# Mutating a helical minibinder against NAD kinase

The target is NAD kinase, possibly a single domain of it: MKKFYIIANEDKQNTKRTLKRIGEYLSLKGASWMVHESREGDEGQRSDQGFKYTDPEKVPEDTDCVITLGGDGTLIQAARDLAGLNIPILGINLGTLGYLTQGNGQDVPEILEALLSGHYVLERRMMLEGRAEGVDGARFRDIALNEIVVTRKDSMKVTKLSISVNGRFFSSYTANGVILSTPTGSTAYNLSAGGPIAAPNCRIMILTPICSHTLNMRSIVLCADDTVRIEIVDGGEGEQAAVFDGDTAVDMSRGDVIEISRSTVETTMVKLNDDSFLDNVRNKMAGI

The starting design is an 85-residue minibinder with three helices: SDSEYLYIAILFKLESLKAQGFSVSERKEALREFYEQQSELYEELIEQLRNSPKDNDELIKMVEENKKLFQEVYKEFIEELKKQQ

Computed backbone of the complex, before any changes:
Amino acid sequence: MKKFYIIANEDKQNTKRTLKRIGEYLSLKGASWMVHESREGDEGQRSDQGFKYTDPEKVPEDTDCVITLGGDGTLIQAARDLAGLNIPILGINLGTLGYLTQGNGQDVPEILEALLSGHYVLERRMMLEGRAEGVDGARFRDIALNEIVVTRKDSMKVTKLSISVNGRFFSSYTANGVILSTPTGSTAYNLSAGGPIAAPNCRIMILTPICSHTLNMRSIVLCADDTVRIEIVDGGEGEQAAVFDGDTAVDMSRGDVIEISRSTVETTMVKLNDDSFLDNVRNKMAGI
Amino acid sequence: SDSEYLYIAILFKLESLKAQGFSVSERKEALREFYEQQSELYEELIEQLRNSPKDNDELIKMVEENKKLFQEVYKEFIEELKKQQ
Repeated sequence: MKKFYIIANEDKQNTKRTLKRIGEYLSLKGASWMVHESREGDEGQRSDQGFKYTDPEKVPEDTDCVITLGGDGTLIQAARDLAGLNIPILGINLGTLGYLTQGNGQDVPEILEALLSGHYVLERRMMLEGRAEGVDGARFRDIALNEIVVTRKDSMKVTKLSISVNGRFFSSYTANGVILSTPTGSTAYNLSAGGPIAAPNCRIMILTPICSHTLNMRSIVLCADDTVRIEIVDGGEGEQAAVFDGDTAVDMSRGDVIEISRSTVETTMVKLNDDSFLDNVRNKMAGI
Repeated sequence: SDSEYLYIAILFKLESLKAQGFSVSERKEALREFYEQQSELYEELIEQLRNSPKDNDELIKMVEENKKLFQEVYKEFIEELKKQQ
């Protein structure tokens, strides 16, 4: 790798210091790099621009790797905005271990030397696509790396949902909502809602109810290529939403539908050498 | 590397418990409960897939492999926690 696009959405001193170190090291090694300006774009919705945080048209077509500085949230934002570019993403954490971020800001020379020398592997993570349609014909489309949640906005209230899989009625839920998770997302909201952890390479989706009033409703495993249809059967007008990676959302009313399937785009993750990870884990285990 | 997500999940749980003031013994018990809850979920999913009229042999194998990997990682953390007592 020789050409990098760096995303540093946090305006913190540690982020600025790490960015400076990255730029200095890459320049010393004769690599090219460019920094995203975090103040561009609409923070409200993706639908008008096709991105929320990082404009894919600003990323050079010959970019070898996108580097994010921060936590898993920063990486997820970049993955969703840049999904169509098929550029590998590496997240560098700034002090806190994440599920998606690799390496540590103190290890910048080692991380960058691994990228420059080709000492890495690429790992593909499936994404979900959700296509919502209102009874009035309004349409909304977005993608998610972790999950799509159909939920009542008020966490103290429930809604009635009708779920179909591959065009066949599957079940009706009376719950606060339902999660459709990727394997990558199994450790996110899905885990907090009592769902199972899955390996990122599993070819599955996980359907997990949130605070169900239906007795013994538990997580359900679906094939990665299944299509899931969720209809709002009962609930107040605009009091439900479909939420993508806990970020972008579309309001939903009674009779509205979202169809969710495996996206045609994936997130390509850079995975650094495993020896460094296992040593770091063992050190952290000794301190617990 | 195929099990990194499991190591991270258990580390987060144990770090959170330590930050809340739980002892090593209490953290071991909480980890055991977490492991047992996940194991029960895997068994229920396997049963669901077997009772389906659809051929789910590959999905069943994937869930069984996840359960086995989780058990292996769990055992490693339990041995490490024993050393800290």

The site includes the target's loop from Gly194 to Arg203, a loop bearing Leu97 and Tyr99, the segment from Arg218 to Asp226, and the helix and tail from Phe277 to Ile288. All structures and binding effects described here are computed predictions, with no laboratory measurement behind them. Each variant is made from, and compared with, the working design, meaning the best one so far.

## p.Phe12Lys and p.Glu44Asp

With p.Phe12Lys in helix 1 and p.Glu44Asp in helix 2, the binder is predicted to bind more tightly. Its Phe12 lies against target Leu97 and Tyr99. Lysine keeps the Tyr99 contact and hydrogen-bonds to the Leu97 backbone, plausibly because it combines a nonpolar stem with a polar tip. The shorter Asp44 only grazes target Arg218 in this model, whereas Glu44 forms a salt bridge.

Contacts also shift elsewhere, including a new hydrogen bond from binder Asn66 to the backbone of target Ile197. Neither mutation can be credited alone, and both enter the working design.

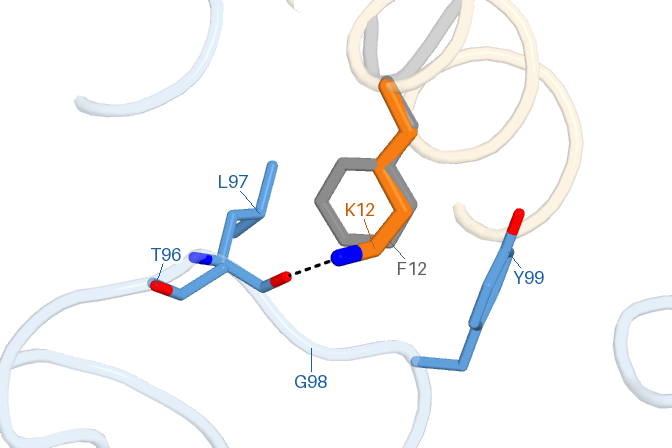
The p.Phe12Lys mutation beside target Leu97 and Tyr99, with the old side chain gray, the new one orange and target residues blue. Dashes in these pictures mark polar contacts in a single prediction; the text follows the consensus of the predictions, so the two can differ.

## p.Glu4Asp and p.Phe34Ile

Pairing p.Glu4Asp in helix 1 with p.Phe34Ile in helix 2 gives a variant predicted to bind more weakly. Binder Asp4 still touches target Phe277 but loses the glutamate's salt bridge to Lys271. Binder Phe34 rests on target Leu191, while Ile34 finds no lasting partner. Both replacements have less reach, so either could be responsible. The pair is dropped.

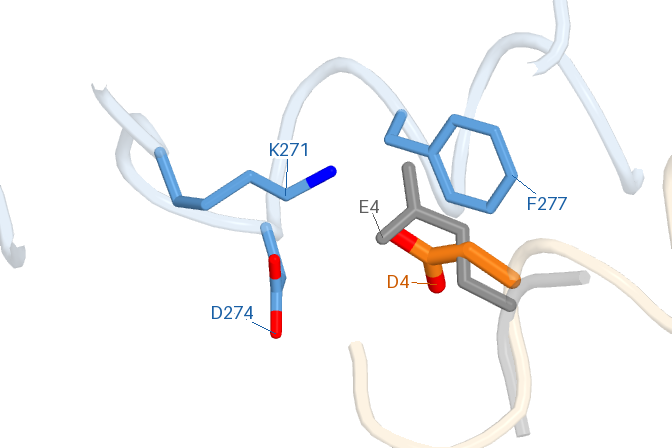
The p.Glu4Asp mutation with target Lys271, Asp274 and Phe277.

## p.Leu45Met

The helix 2 variant p.Leu45Met is predicted to bind more tightly. Leucine and methionine both contact target Pro196 and Val221, and binder Tyr42 loses a contact with target Ile197, so the contacts do not explain the gain. Perhaps the flexible, unbranched methionine fits this nonpolar patch more comfortably. Met45 joins the working design.

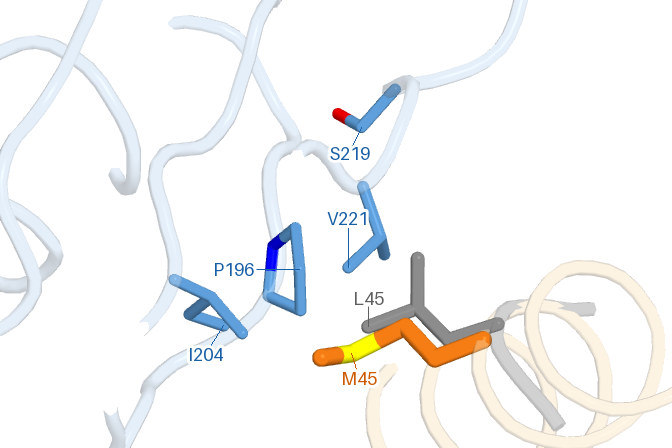
The p.Leu45Met mutation among target Pro196, Ile204, Ser219 and Val221.

## p.Met62Gln

In helix 3, p.Met62Gln leaves predicted binding essentially unchanged. Methionine touches target Asn201 and Cys202, and glutamine retains only Cys202, while binder Gln48 gains a contact with target Val221. This part of the loop seems to accept a polar neighbor of similar length. The working design keeps Met62.

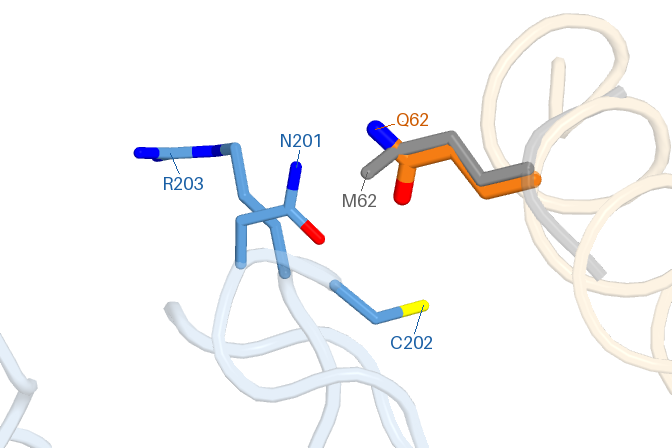
The p.Met62Gln mutation next to target Asn201, Cys202 and Arg203.

## p.Glu4Gln

A binder carrying p.Glu4Gln in helix 1 is predicted to bind about as tightly as before. In the current working design, Glu4 contacts target Phe277 but no longer shows the Lys271 salt bridge. Glutamine preserves the Phe277 contact, suggesting that the negative charge is dispensable in this setting. The mutation is not carried forward.

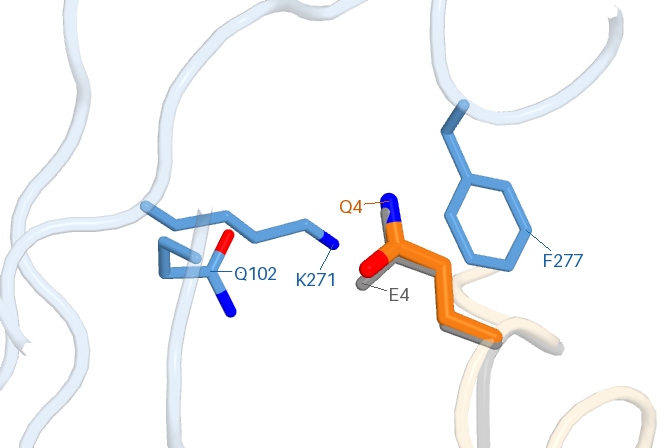
The p.Glu4Gln mutation with target Gln102, Lys271 and Phe277.

## p.Lys82Asp

Reversing a charge near the end of helix 3 with p.Lys82Asp makes no clear difference to predicted binding. Neither side chain has a stable contact with the target, which probably explains the indifference. Lys82 stays.

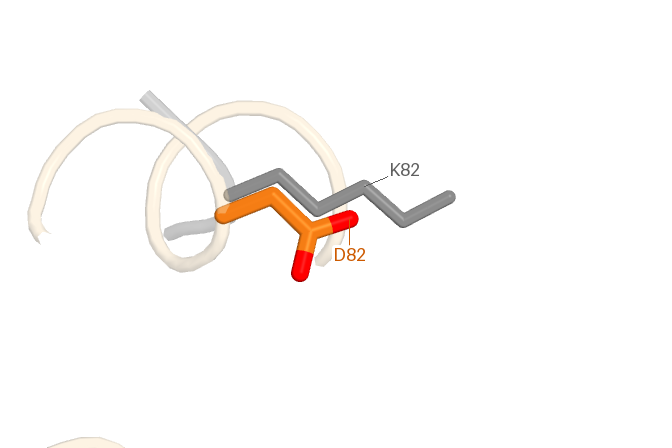
The p.Lys82Asp mutation, with no target residue near enough to draw.

## p.Tyr5Phe and p.Met62Gln

Together, p.Tyr5Phe in helix 1 and p.Met62Gln in helix 3 leave predicted binding about level. Binder Tyr5 lies along target Ile197, Ala199 and Pro200. Phenylalanine keeps these contacts and adds Ala198, hinting that the ring matters more than the hydroxyl.

Binder Gln62 again touches target Cys202 and loses Asn201, this time also hydrogen-bonding to the Arg203 backbone. A new hydrogen bond need not bring a net gain, since its partners must first give up water. Neither mutation is retained.

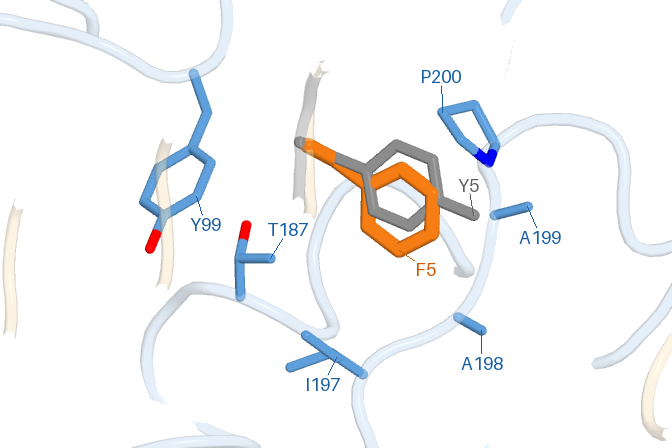
The p.Tyr5Phe mutation beside target Tyr99 and the stretch from Ile197 to Pro200.

## p.Leu14Met and p.Gln38Asp

When p.Leu14Met in helix 1 accompanies p.Gln38Asp in helix 2, the variant is predicted to bind more weakly. Met14 maintains the leucine's contact with target Ile288. Binder Gln38 hydrogen-bonds to the backbone of target Gly195 and Ile197 and nestles against Pro196 and Ile197, but Asp38 scarcely reaches them.

Aspartate is shorter and, when charged, cannot donate hydrogen bonds to backbone carbonyls. That makes it the likelier cause, although no variant isolates it. New contacts from binder Leu6 to target Ile197 and binder Tyr7 to target Phe277 do not compensate, and both mutations are discarded.

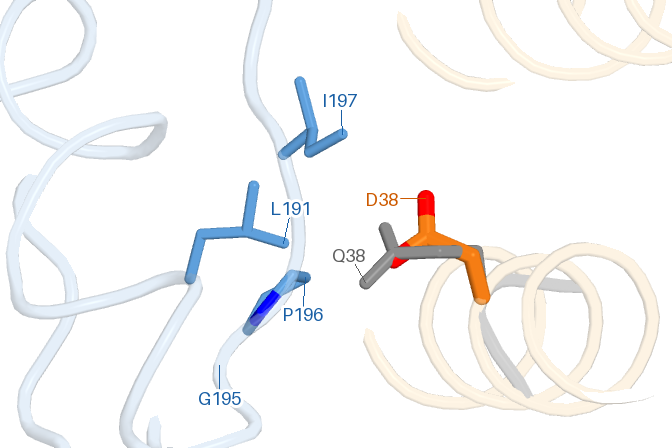
The p.Gln38Asp mutation with target Leu191, Gly195, Pro196 and Ile197.

## p.Leu59Tyr

After p.Leu59Tyr in helix 3, the binder is predicted to bind more weakly. Leucine sits against target Arg203 and Ile204, while tyrosine keeps Arg203 and trades Ile204 for Cys223. The large, rigid ring may be unable to reproduce leucine's nonpolar fit against Ile204. Leu59 remains in the working design.

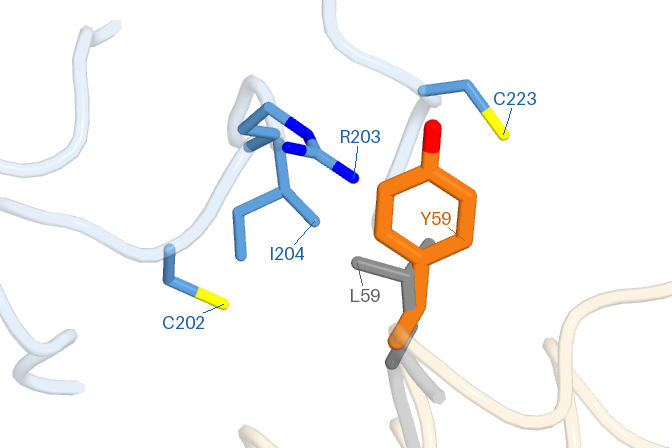
The p.Leu59Tyr mutation among target Cys202, Arg203, Ile204 and Cys223.

## p.Ile8Leu

Predicted binding holds steady with p.Ile8Leu in helix 1. Both isomers contact target Leu97, Tyr99 and Phe277, so this hydrophobic cluster appears to accept either branching pattern. Ile8 is kept.

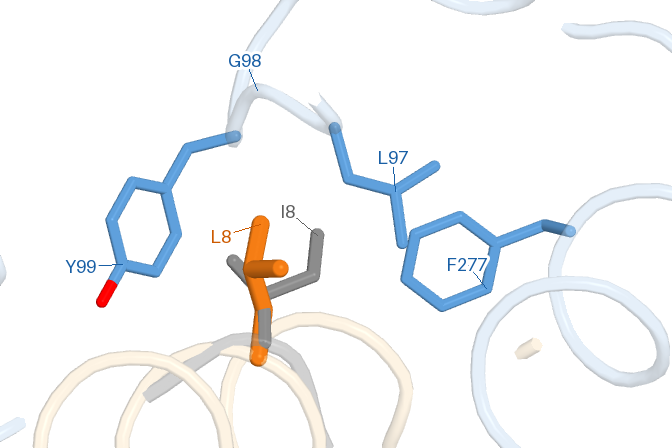
The p.Ile8Leu mutation beside target Leu97, Tyr99 and Phe277.

## p.Ser1Leu

At the binder's N-terminus, p.Ser1Leu has no appreciable effect on predicted binding. Neither residue settles against the target, so the added hydrophobic surface presumably goes unused. The contact between binder Gln48 and target Val221 appears here too, as in several other neutral variants. Ser1 stays.

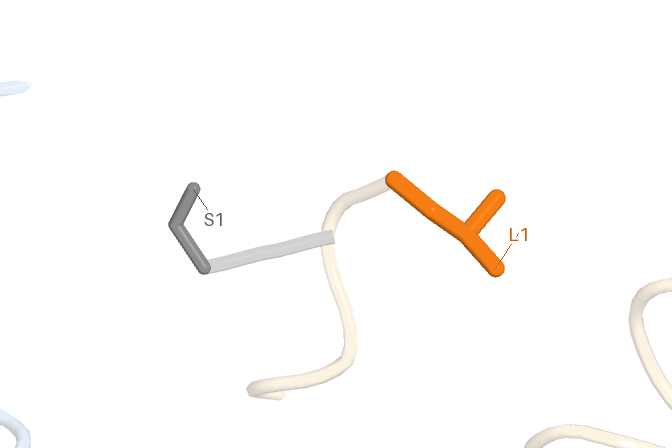
The p.Ser1Leu mutation, with the old binder overlaid on the new pose and no target residue close enough to show.

## p.Arg27Gln

The variant with p.Arg27Gln in helix 2 is predicted to bind much like the working design. Arginine hydrogen-bonds to the backbone of target Ile288, which glutamine only brushes. A bond to the very end of a chain may be worth little, because such positions are often mobile and exposed to water. Arg27 is retained.

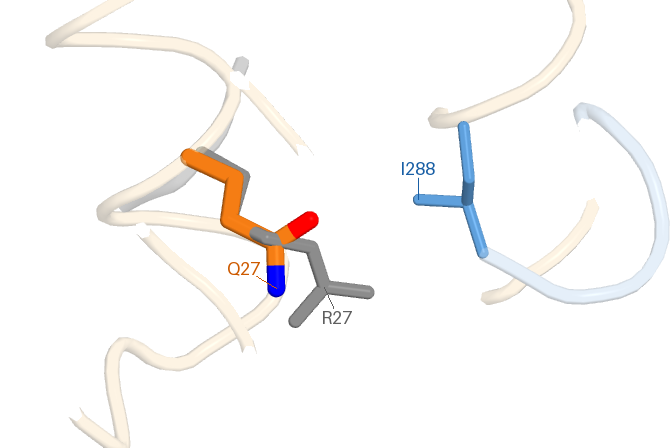
The p.Arg27Gln mutation near target Ile288.

## p.Leu11Ile

Introducing p.Leu11Ile into helix 1 yields similar predicted binding. Leucine contacts target Lys284, and isoleucine additionally reaches Leu97 and Val281. The same nonpolar bulk may simply be spread over more neighbors. The working design keeps Leu11.

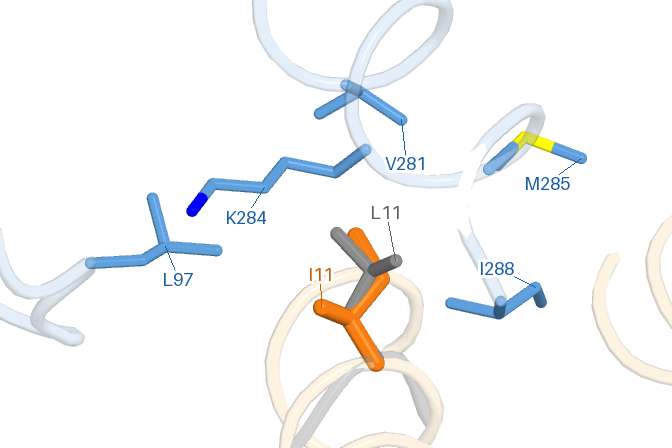
The p.Leu11Ile mutation with target Leu97, Val281 and Lys284.

## p.Asp44Glu

Restoring the original helix 2 residue through p.Asp44Glu leaves predicted binding about the same. In the current working design, Asp44 both touches target Arg218 and forms a salt bridge with it. Glutamate also makes the bridge, while binder Gln48 trades a contact with target Arg218 for one with Val221.

Either acid therefore seems adequate. This points to Lys12 as the likelier source of the first variant's gain, although that mutation is never tested alone. Asp44 stays.

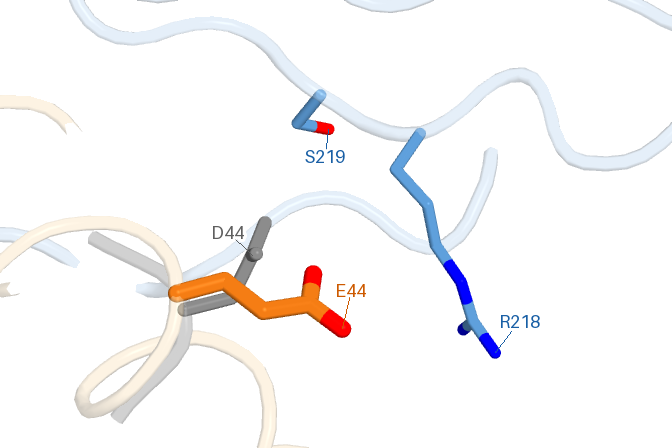
The p.Asp44Glu mutation beside target Arg218 and Ser219.

## The final design

The best design carries p.Phe12Lys, p.Glu44Asp and p.Leu45Met. It is predicted to bind far more tightly than the starting design, and its interface is modelled with confidence.

Its sequence is: SDSEYLYIAILKKLESLKAQGFSVSERKEALREFYEQQSELYEDMIEQLRNSPKDNDELIKMVEENKKLFQEVYKEFIEELKKQQ

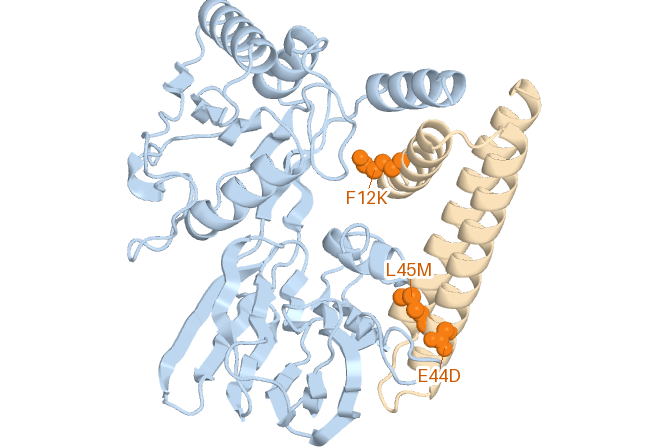
The final complex, with the target pale blue, the binder pale orange and the side chains that differ from the start as orange spheres.

## What this target wants from a binder

The predictions favor a binder that covers nonpolar patches while hydrogen-bonding to nearby loop backbone. Around target Gly195 to Pro200, that means glutamine at binder position 38 and an aromatic ring at 5, supported by hydrogen bonds from binder Tyr42 and Asn66. Methionine is preferred to leucine at 45, against target Pro196 and Val221. Leucine suits position 59 beside target Ile204, and phenylalanine probably suits 34 over target Leu191.

Near target Leu97 and Tyr99, the models appear to favor lysine at binder position 12, with either leucine or isoleucine at 8 and 11. Either acid at 44 can pair with target Arg218. The substitutions tried singly at binder positions 1, 4, 27, 62 and 82 offer no predicted advantage.

The predictions argue against tyrosine at 59. They also discourage shortening side chains until they lose their partners, as with Asp38, or Asp4 and Ile34, though that evidence comes only from paired mutations.